A nanobody on a Bacteroidota glycosyl-hydrolase 97 C-terminal domain, one mutation at a time

The target is a glycosyl-hydrolase 97 C-terminal oligomerisation domain-containing protein from Bacteroidota; the sequence used may be one domain of it. The binder is a nanobody. No laboratory measurement stands behind what follows: structures and binding outcomes alike are computational predictions. Residues are numbered sequentially along each chain.

Target sequence: MKKVPTTWDETLFVEGYPGDYVVLARRKGNNWYIAGINAEKKPKKLKLTLPMLGGKIPLLYNTNKANEPIMQVMYVNKKGKVFVTMQPESGFVIVL

Starting binder sequence: QVQLQESGGGLVQAGGSLRLSCVASGRLSSARPRVWFRQAPGKERKFVAAILRSSTSYAESVKGRFTISRDNAKNTVHLQMNSLKPEDTAVYYCHSRDYRRGKDYWGKGTQVTVSS

Modelled complex:
């Protein structure tokens, strides 16, 4: 896994509500990290607009229904539409 | 430096099958993704399929017809294309991205032509 920076050039709030879930986008140089955390006890399906990922092939680190870590390639259309499901009390990271 | 080389393209009738191969040279390990794109004449390059370790992803237009697989011993990724349609006619490109460095590597492409 790529080492995550400890300082950031840019931080964007994407969406969320405190205590329920949050999605942030952070940039260091030309690399983007989108992280989501689901504090709820039920799955959360997200439709995100992330223009920085448009037309690109980031990596998705997530958790499946069996609560196992997964890593997969995702293709993001030019409009930046991203679909991610967060399991209960879990999260994801998208790396570009 | 990583070099990607596609092979296995050709002319096939609709309903037929082809198997594409992408061989990587250099330091491209199986822990890095391999991606197939295609580009029809006058069109944008479009995503087809990707593999990263055991995880696979497919464009909706090819699900159920195309299968991506990896042969780690030969540093090769395959795209099995079944039930081919004229709309699948394109140059097929193999791609990998070094996410640490933000670098993209592309093969030269292999032509697939599906006739009615």
């Amino acid at each position: 896994m790529k080492k995550v920076p400890t300082t950031w050039d840019e931080t964007l709030f994407v969406e969320g509500y405190p205590g329920d879930y949050v999605v942030l986008a952070r940039r260091k140089g030309n690399n983007w990290y989108i992280a989501g955390i689901n504090a709820e006890k039920k799955p959360k399906k997200l439709k995100l607009t992330l223009p920085m990922l448009g037309g690109k092939i980031p990596l998705l680190y997530n958790t499946n229904k069996a609560n196992e870590p997964i890593m997969q390639v995702m293709y993001v259309n030019k409009k930046g539409k991203v679909f991610v499901t967060m399991q209960p009390e879990s999260g994801f990271v998208i790396v570009l | 430096q990583v070099q990607l080389q596609e092979s296995g393209g050709g002319l096939v009738q609709a309903g037929g099958s082809l198997r594409l191969s992408c061989v990587a040279s250099g330091r491209l390990s199986s822990a890095r993704p391999r991606v197939w794109f295609r580009q029809a004449p006058g069109k944008e390059r479009k995503f087809v399929a990707a593999i990263l370790r055991s995880s696979t992803s497919y464009a909706e237009s090819v699900k159920g017809r195309f299968t991506i697989s990896r042969d780690n011993a030969k540093n090769t990724v395959h795209l099995q294309m079944n039930s081919l349609k004229p709309e699948d006619t394109a140059v097929y490109y193999c791609h990998s991205r070094d996410y640490r460095r933000g670098k993209d590597y592309w093969g030269k492409g292999t032509q697939v032509t599906v006739s009615s």

The site on the target is largely greasy. Strands present Leu59, Met71, Val73, Val95 and Leu96, and nearby loops add Ile57, Pro58 and Tyr75. Polar spots lie around this patch: Asn30, Asn31, Gln72, and the positively charged Lys2 and Lys78. The strands and loops also offer backbone groups that can hydrogen-bond.

In the starting model, the binder's CDR2 lies along target residues 71 to 73. Leu52 and Ala50 pack there, while the side chains of Ser55 and Ser57 hydrogen-bond to the backbone of Met71 and Val73. CDR3 supplies Tyr99, near target residues 57 to 59. In the framework, Glu44 forms a salt bridge with target Lys78. Each round below changes the parent, the best design so far.

We begin in CDR3. How would binding to the target shift if the binder took on Tyr99 to Leu?

Result: It would probably weaken, by a large margin, so the parent stays. Tyr99 packs on target Ile57, Pro58 and Leu59, and its side chain hydrogen-bonds to the backbone of Ile57. With Leu99 the model finds no placement it can trust. Leucine is greasy but has neither an aromatic ring nor a hydroxyl, which may be why it cannot stand in.

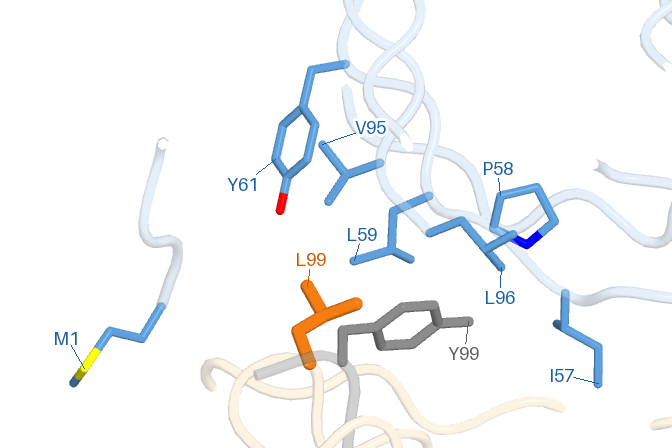
Close-up of Tyr99 to Leu, with the old side chain gray, the new one orange, and target Met1, Ile57, Pro58, Leu59, Tyr61, Val95 and Leu96 blue. Only one of the repeated predictions is pictured each time, with dashes for its possible hydrogen bonds; the discussion ignores those that don't recur across predictions.

The next round joins a CDR2 mutation to a CDR3 one. Rate Ser55 to Pro with Tyr99 to Val as a modification to the binder's binding.

Result: Harmful, most likely, and neither mutation is kept. In the parent, the Ser55 side chain hydrogen-bonds to the backbone of target Met71, and Tyr99 makes the contacts just described. Neither replacement is placed reliably. Proline and valine side chains cannot hydrogen-bond, a plausible reason for the loss, but the pair does not show which change matters more.

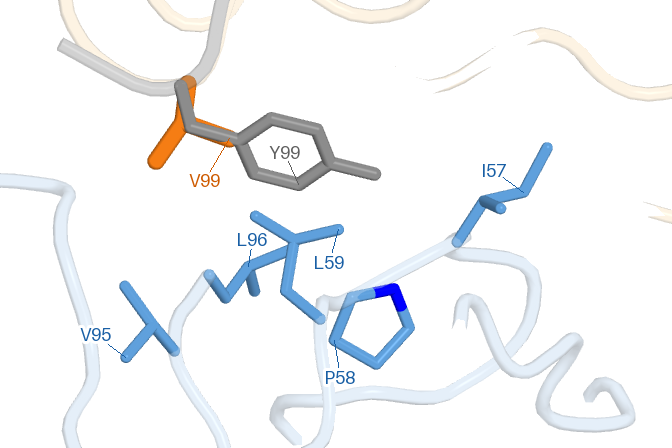
Close-up of Tyr99 to Val, with target Ile57, Pro58, Leu59, Val95 and Leu96.

Now a single change in the middle of CDR2. Verdict on Leu52 to His?

Result: Neutral, by prediction, so the parent is unchanged. Leu52 packs on target Met71, Gln72 and Val73. His52 keeps Met71 and Val73 but exchanges Gln72 for Leu59. Elsewhere, Tyr99 gains packing on Leu96, and the backbone of Arg100 gains a hydrogen bond to Asn31. Perhaps histidine's more polar ring offsets what these contacts add.

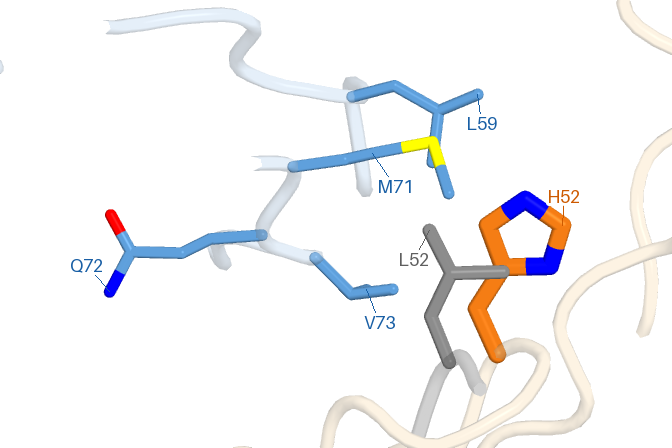
Close-up of Leu52 to His, with target Leu59, Met71, Gln72 and Val73.

Back to position 99. Say we engineered Tyr99 to Lys into the binder. Gain, loss, or no real change in binding?

Result: Loss, and a large one, is the prediction; Tyr99 remains. The tyrosine's packing and its hydrogen bond to the Ile57 backbone have no dependable replacement, because the model cannot place Lys99 with confidence. Lysine brings a positive charge and no ring to a mostly greasy part of the target, a likely mismatch.

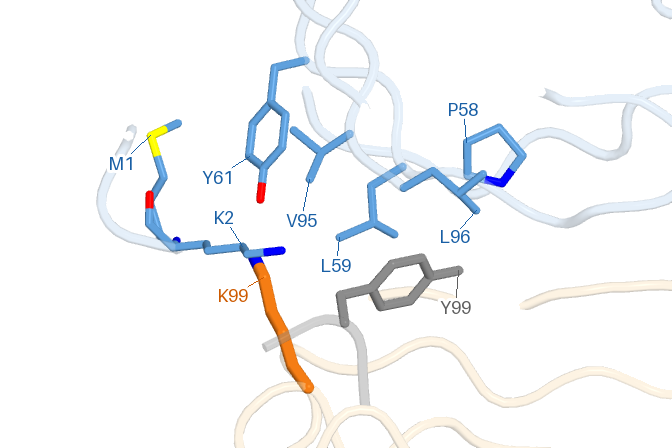
Close-up of Tyr99 to Lys, laid onto the earlier design's pose, with target Met1, Lys2, Pro58, Leu59, Tyr61, Val95 and Leu96.

Two CDR2 mutations come together here. How would binding shift if the binder took on Leu52 to Phe and Ser57 to Asn?

Result: It would probably strengthen, and both mutations pass into the new parent. Phe52 packs on target Leu59 and Val73, where Leu52 packed on residues 71 to 73. Asn57 keeps the side-chain hydrogen bond to the Val73 backbone that Ser57 made. Nearby, Pro33 gains contact with Leu59, Phe47 with Ile57, and Ser55 hydrogen-bonds to the Val73 backbone. The larger aromatic side chain may suit this greasy surface, though the two mutations are not separated.

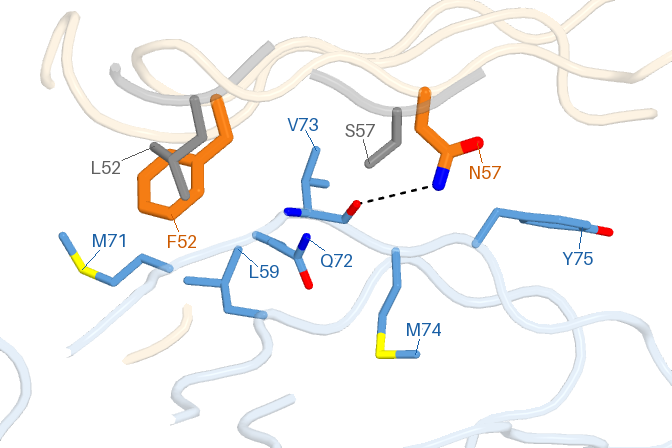
Close-up of Leu52 to Phe and Ser57 to Asn, with target Leu59, Met71, Gln72, Val73, Met74 and Tyr75.

The next round moves to CDR1. Rate Pro33 to Val as a modification to the binder's binding.

Result: Beneficial, most likely, and Val33 is carried forward. The contacts do not explain it: Pro33 packs on target Leu59 and Val73, whereas Val33 only grazes Ile57 and Val73. Both side chains are greasy, so the character of the spot is at least preserved.

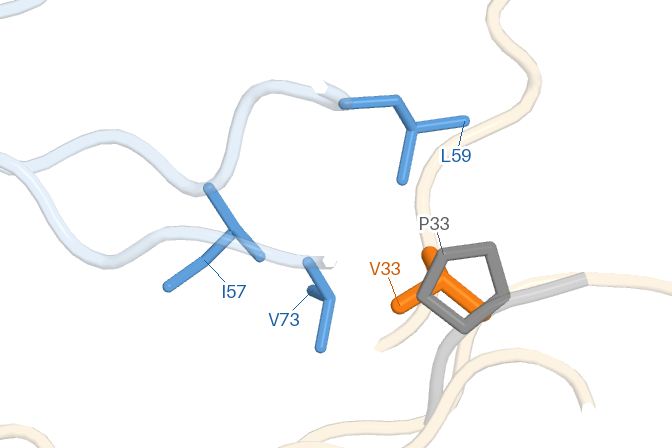
Close-up of Pro33 to Val, with target Ile57, Leu59 and Val73.

CDR3 again, at a position not yet tried. Verdict on Arg97 to Tyr?

Result: Detrimental, by prediction, and severely so; the parent keeps Arg97. Its side chain hydrogen-bonds to the backbone of target Asn30 and Leu96 and also packs on Leu96. Tyr97 has no reliable placement. Tyrosine lacks arginine's positive charge and its several hydrogen-bonding groups, which probably makes it a poor substitute.

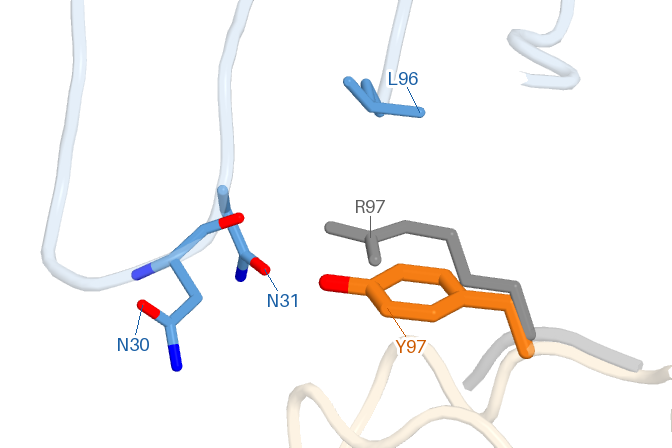
Close-up of Arg97 to Tyr, laid onto the earlier design's pose, with target Asn30, Asn31 and Leu96.

Say we engineered Tyr99 to Asp into the binder. Gain, loss, or no real change in binding?

Result: Loss, again a large one, is predicted, and the parent stands. In this parent, Tyr99 packs on target Leu59, Val95 and Leu96. Its side chain hydrogen-bonds to the Ile57 backbone, and its own backbone bonds to Asn31. Asp99 cannot be placed with confidence. A small, negatively charged side chain is likely a poor match for those greasy neighbors.

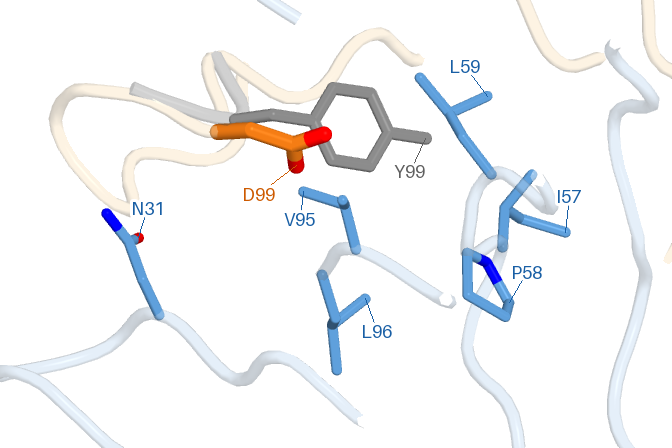
Close-up of Tyr99 to Asp, laid onto the earlier design's pose, with target Asn31, Ile57, Pro58, Leu59, Val95 and Leu96.

This round pairs a mutation at position 35, in CDR1, with one in CDR2. How would binding shift if the binder took on Val35 to Asp and Ser55 to Gly?

Result: It would probably weaken greatly, so neither is adopted. Val35 packs on target Ile57; Ser55 packs on Gln72 and hydrogen-bonds through its side chain to the Val73 backbone. Both replacements lack a trustworthy position. Aspartate puts charge beside a greasy residue, and glycine has no side chain to make the bond. Either could contribute, and their shares are unknown.

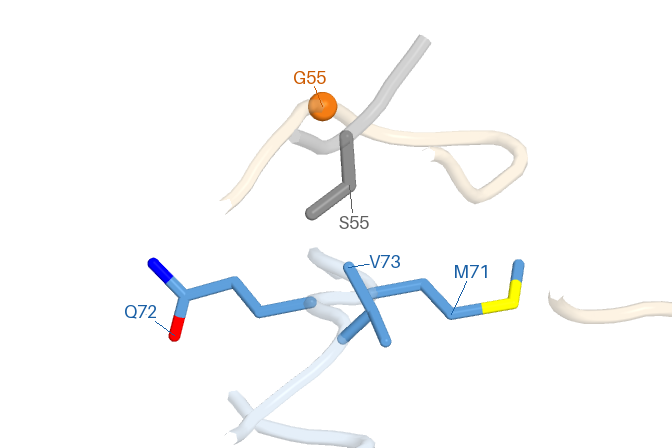
Close-up of Ser55 to Gly, laid onto the earlier design's pose, with target Met71, Gln72 and Val73.

Rate Tyr99 to Ser, in CDR3, as a modification to the binder's binding.

Result: Harmful, most likely, and the parent holds. Ser99 keeps the backbone hydrogen bond to target Asn31 but loses the tyrosine's packing and its side-chain bond to Ile57. Backbone bonds from Arg100 and Gly102 to Asn31 vanish too, and Arg97 ends up near the like-charged Lys56. Val33 gains packing on Ile57 and Leu59. A hydroxyl without the aromatic ring is apparently not enough.

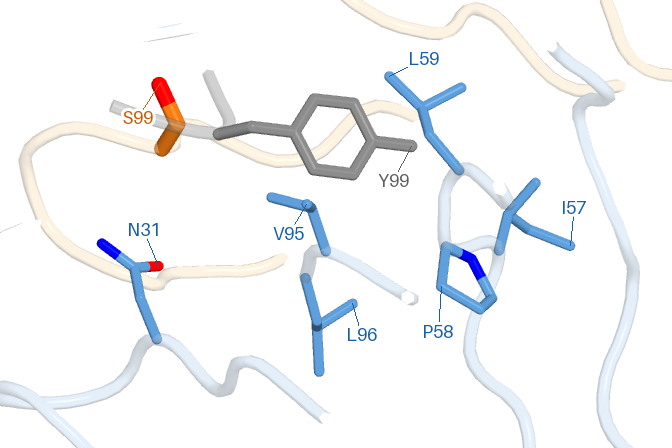
Close-up of Tyr99 to Ser, with target Asn31, Ile57, Pro58, Leu59, Val95 and Leu96.

Two arginines in CDR3 change at once. Verdict on Arg97 to Tyr with Arg100 to Leu?

Result: Detrimental, by prediction, and strongly; both arginines stay. Arg97 loses its side-chain bonds to the backbone of target Asn30 and Leu96, and Arg100 its backbone bond to Asn31. Neither new residue touches the target steadily. The binder shifts, and Phe37 and Tyr99 lose contacts as well. Removing two positive charges may hurt, but the Arg100 change is not isolated.

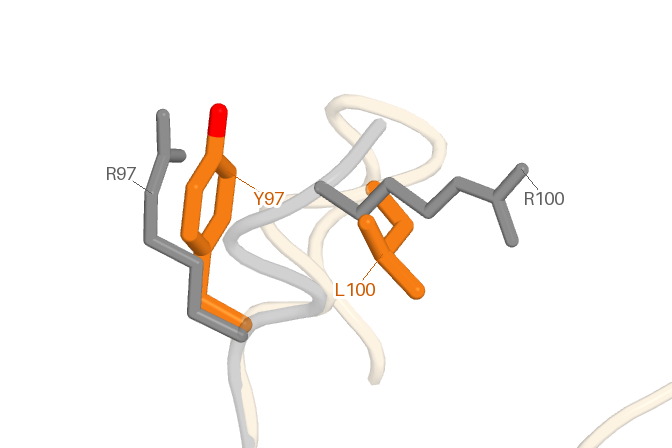
Close-up of Arg97 to Tyr and Arg100 to Leu, the old binder laid onto the new pose, with no target residue close enough to be drawn.

Say we engineered Val35 to Leu and Asn57 to Thr into the binder. Gain, loss, or no real change in binding?

Result: Loss, and a large one, is predicted, so the parent is kept. Yet both positions retain their contacts: Leu35 still packs on target Ile57, and Thr57 still hydrogen-bonds to the Val73 backbone. The damage appears in CDR3, where Arg97 loses its bond to Asn30 and its packing on Leu96, and Tyr99 its backbone bond to Asn31. Leucine's extra bulk may disturb the fit, but the pair leaves this open.

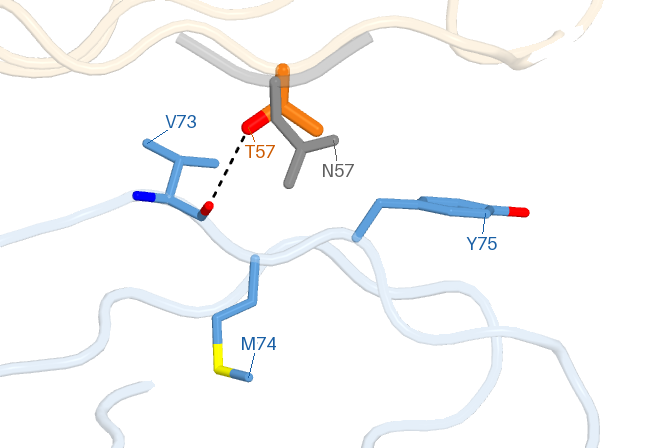
Close-up of Asn57 to Thr, with target Val73, Met74 and Tyr75.

How would binding shift if the binder took on Phe52 to Ser, in CDR2, and Tyr99 to Phe, in CDR3?

Result: It would probably weaken, again by a large margin, and the parent is untouched. Phe52 packs on target Leu59, Met71 and Val73; Ser52 is small and polar. Phe99 keeps an aromatic ring but lacks the hydroxyl that reaches the Ile57 backbone. Neither is placed confidently. Either loss could matter, and this round cannot divide the blame.

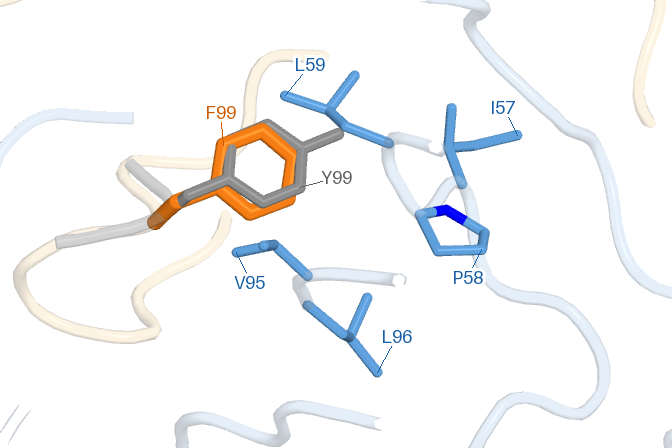
Close-up of Tyr99 to Phe, laid onto the earlier design's pose, with target Ile57, Pro58, Leu59, Val95 and Leu96.

Near the end of CDR3 sits a glycine. Rate Gly102 to Tyr as a modification to the binder's binding.

Result: Harmful, most likely, to a large degree, and Gly102 remains. The glycine's backbone hydrogen-bonds to target Asn31. Tyr102 instead packs on Asn31 and bonds to the target's Tyr33, while Val33 of the binder gains Val73. Against that, Arg97 loses its bond to Asn30, and Tyr99 loses its backbone bond to Asn31 and its packing on Val95. A bulky side chain probably crowds this spot.

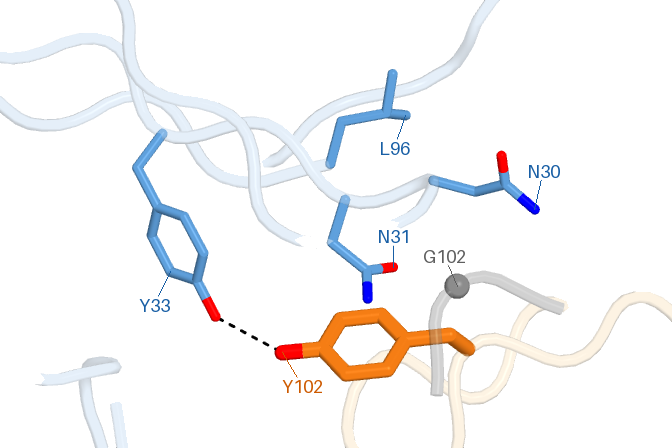
Close-up of Gly102 to Tyr, with target Asn30, Asn31, Tyr33 and Leu96.

Position 35 returns, this time alone. Verdict on Val35 to Ile?

Result: Detrimental, by prediction, and Val35 stays. Ile35 still packs on target Ile57, but the Gly102 backbone loses its hydrogen bond to Asn31. The two residues are equally greasy, so isoleucine's slightly greater size is the likelier problem.

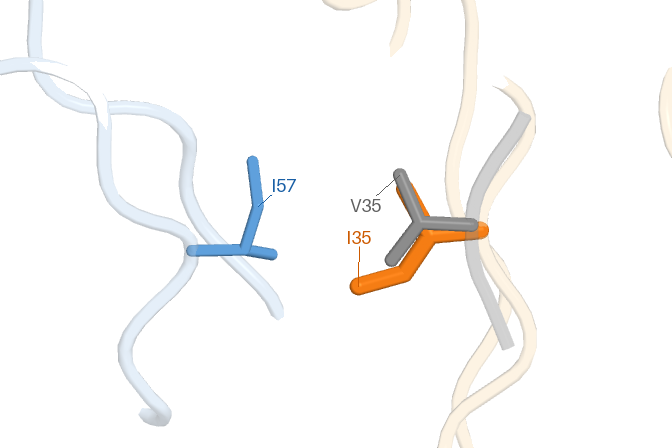
Close-up of Val35 to Ile, with target Ile57.

Say we engineered Thr56 to Ile, in CDR2, and Arg101 to Ser, in CDR3, into the binder. Gain, loss, or no real change in binding?

Result: Gain is the prediction, and both mutations join the parent. Their own contacts hardly change: position 56 still only brushes target Val73, and position 101 Asn31. Elsewhere, Val33 now packs on Ile57, and the Tyr99 backbone gains a hydrogen bond to Lys2. A greasier residue near Val73 may help, but the two effects are not separated.

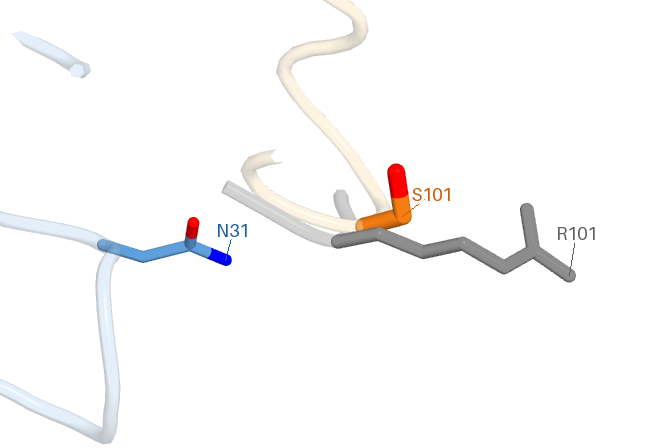
Close-up of Arg101 to Ser, with target Asn31.

Two CDR2 positions change together. How would binding shift if the binder took on Ala50 to Phe and Phe52 to Arg?

Result: It would probably weaken greatly, and neither is kept. Ala50 packs on target Val73, while Phe50 packs on Ile57 instead. Arg52 holds no steady contact, replacing Phe52's packing on Leu59, Met71 and Val73. The whole pose differs. A large residue at 50 and a charged one at 52 both look unsuited, though their shares are unknown.

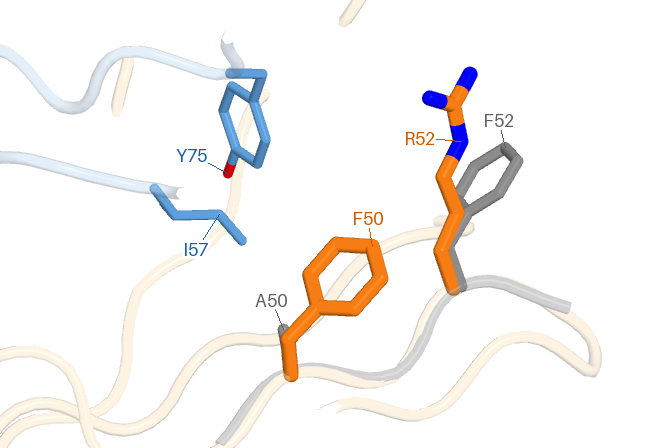
Close-up of Phe52 to Arg and Ala50 to Phe, the old binder laid onto the new pose, with target Ile57 and Tyr75.

The best design is therefore the parent that entered that round. It carries Pro33 to Val, Leu52 to Phe, Thr56 to Ile, Ser57 to Asn and Arg101 to Ser, and is predicted to bind far better than the start.

Final binder sequence: QVQLQESGGGLVQAGGSLRLSCVASGRLSSARVRVWFRQAPGKERKFVAAIFRSSINYAESVKGRFTISRDNAKNTVHLQMNSLKPEDTAVYYCHSRDYRSGKDYWGKGTQVTVSS

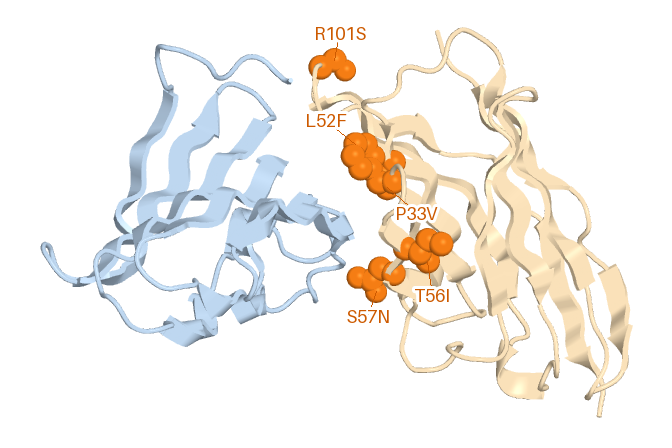
The whole final complex, with the target pale blue, the binder pale orange, and the side chains that differ from the start as orange spheres.

What does this target want from a binder? The predictions favor tyrosine at 99, with both its ring and its hydroxyl in use: every replacement tried there fares worse, though valine and phenylalanine were tested only alongside other mutations. They favor arginine at 97, whose side chain reaches the target's backbone, and glycine at 102, where tyrosine costs a great deal.

In CDR2, a greasy aromatic at 52 looks best. Histidine there merely matches leucine, and serine and arginine appear only in losing pairs. Small alanine at 50, and side chains at 55 and 57 that can hydrogen-bond to the strand backbone, also seem sensible, with less certainty because those positions changed only in company. In CDR1, valine suits both 33 and 35, and even isoleucine at 35 is predicted to hurt. Glu44, never varied, keeps its salt bridge with target Lys78 and is reasonable to retain.

What to avoid is charge facing the greasy patch, extra bulk at tight positions, and any change that costs CDR3 its hold on Asn30 and Asn31. Keeping a residue's own contact is not enough if its neighbors lose theirs.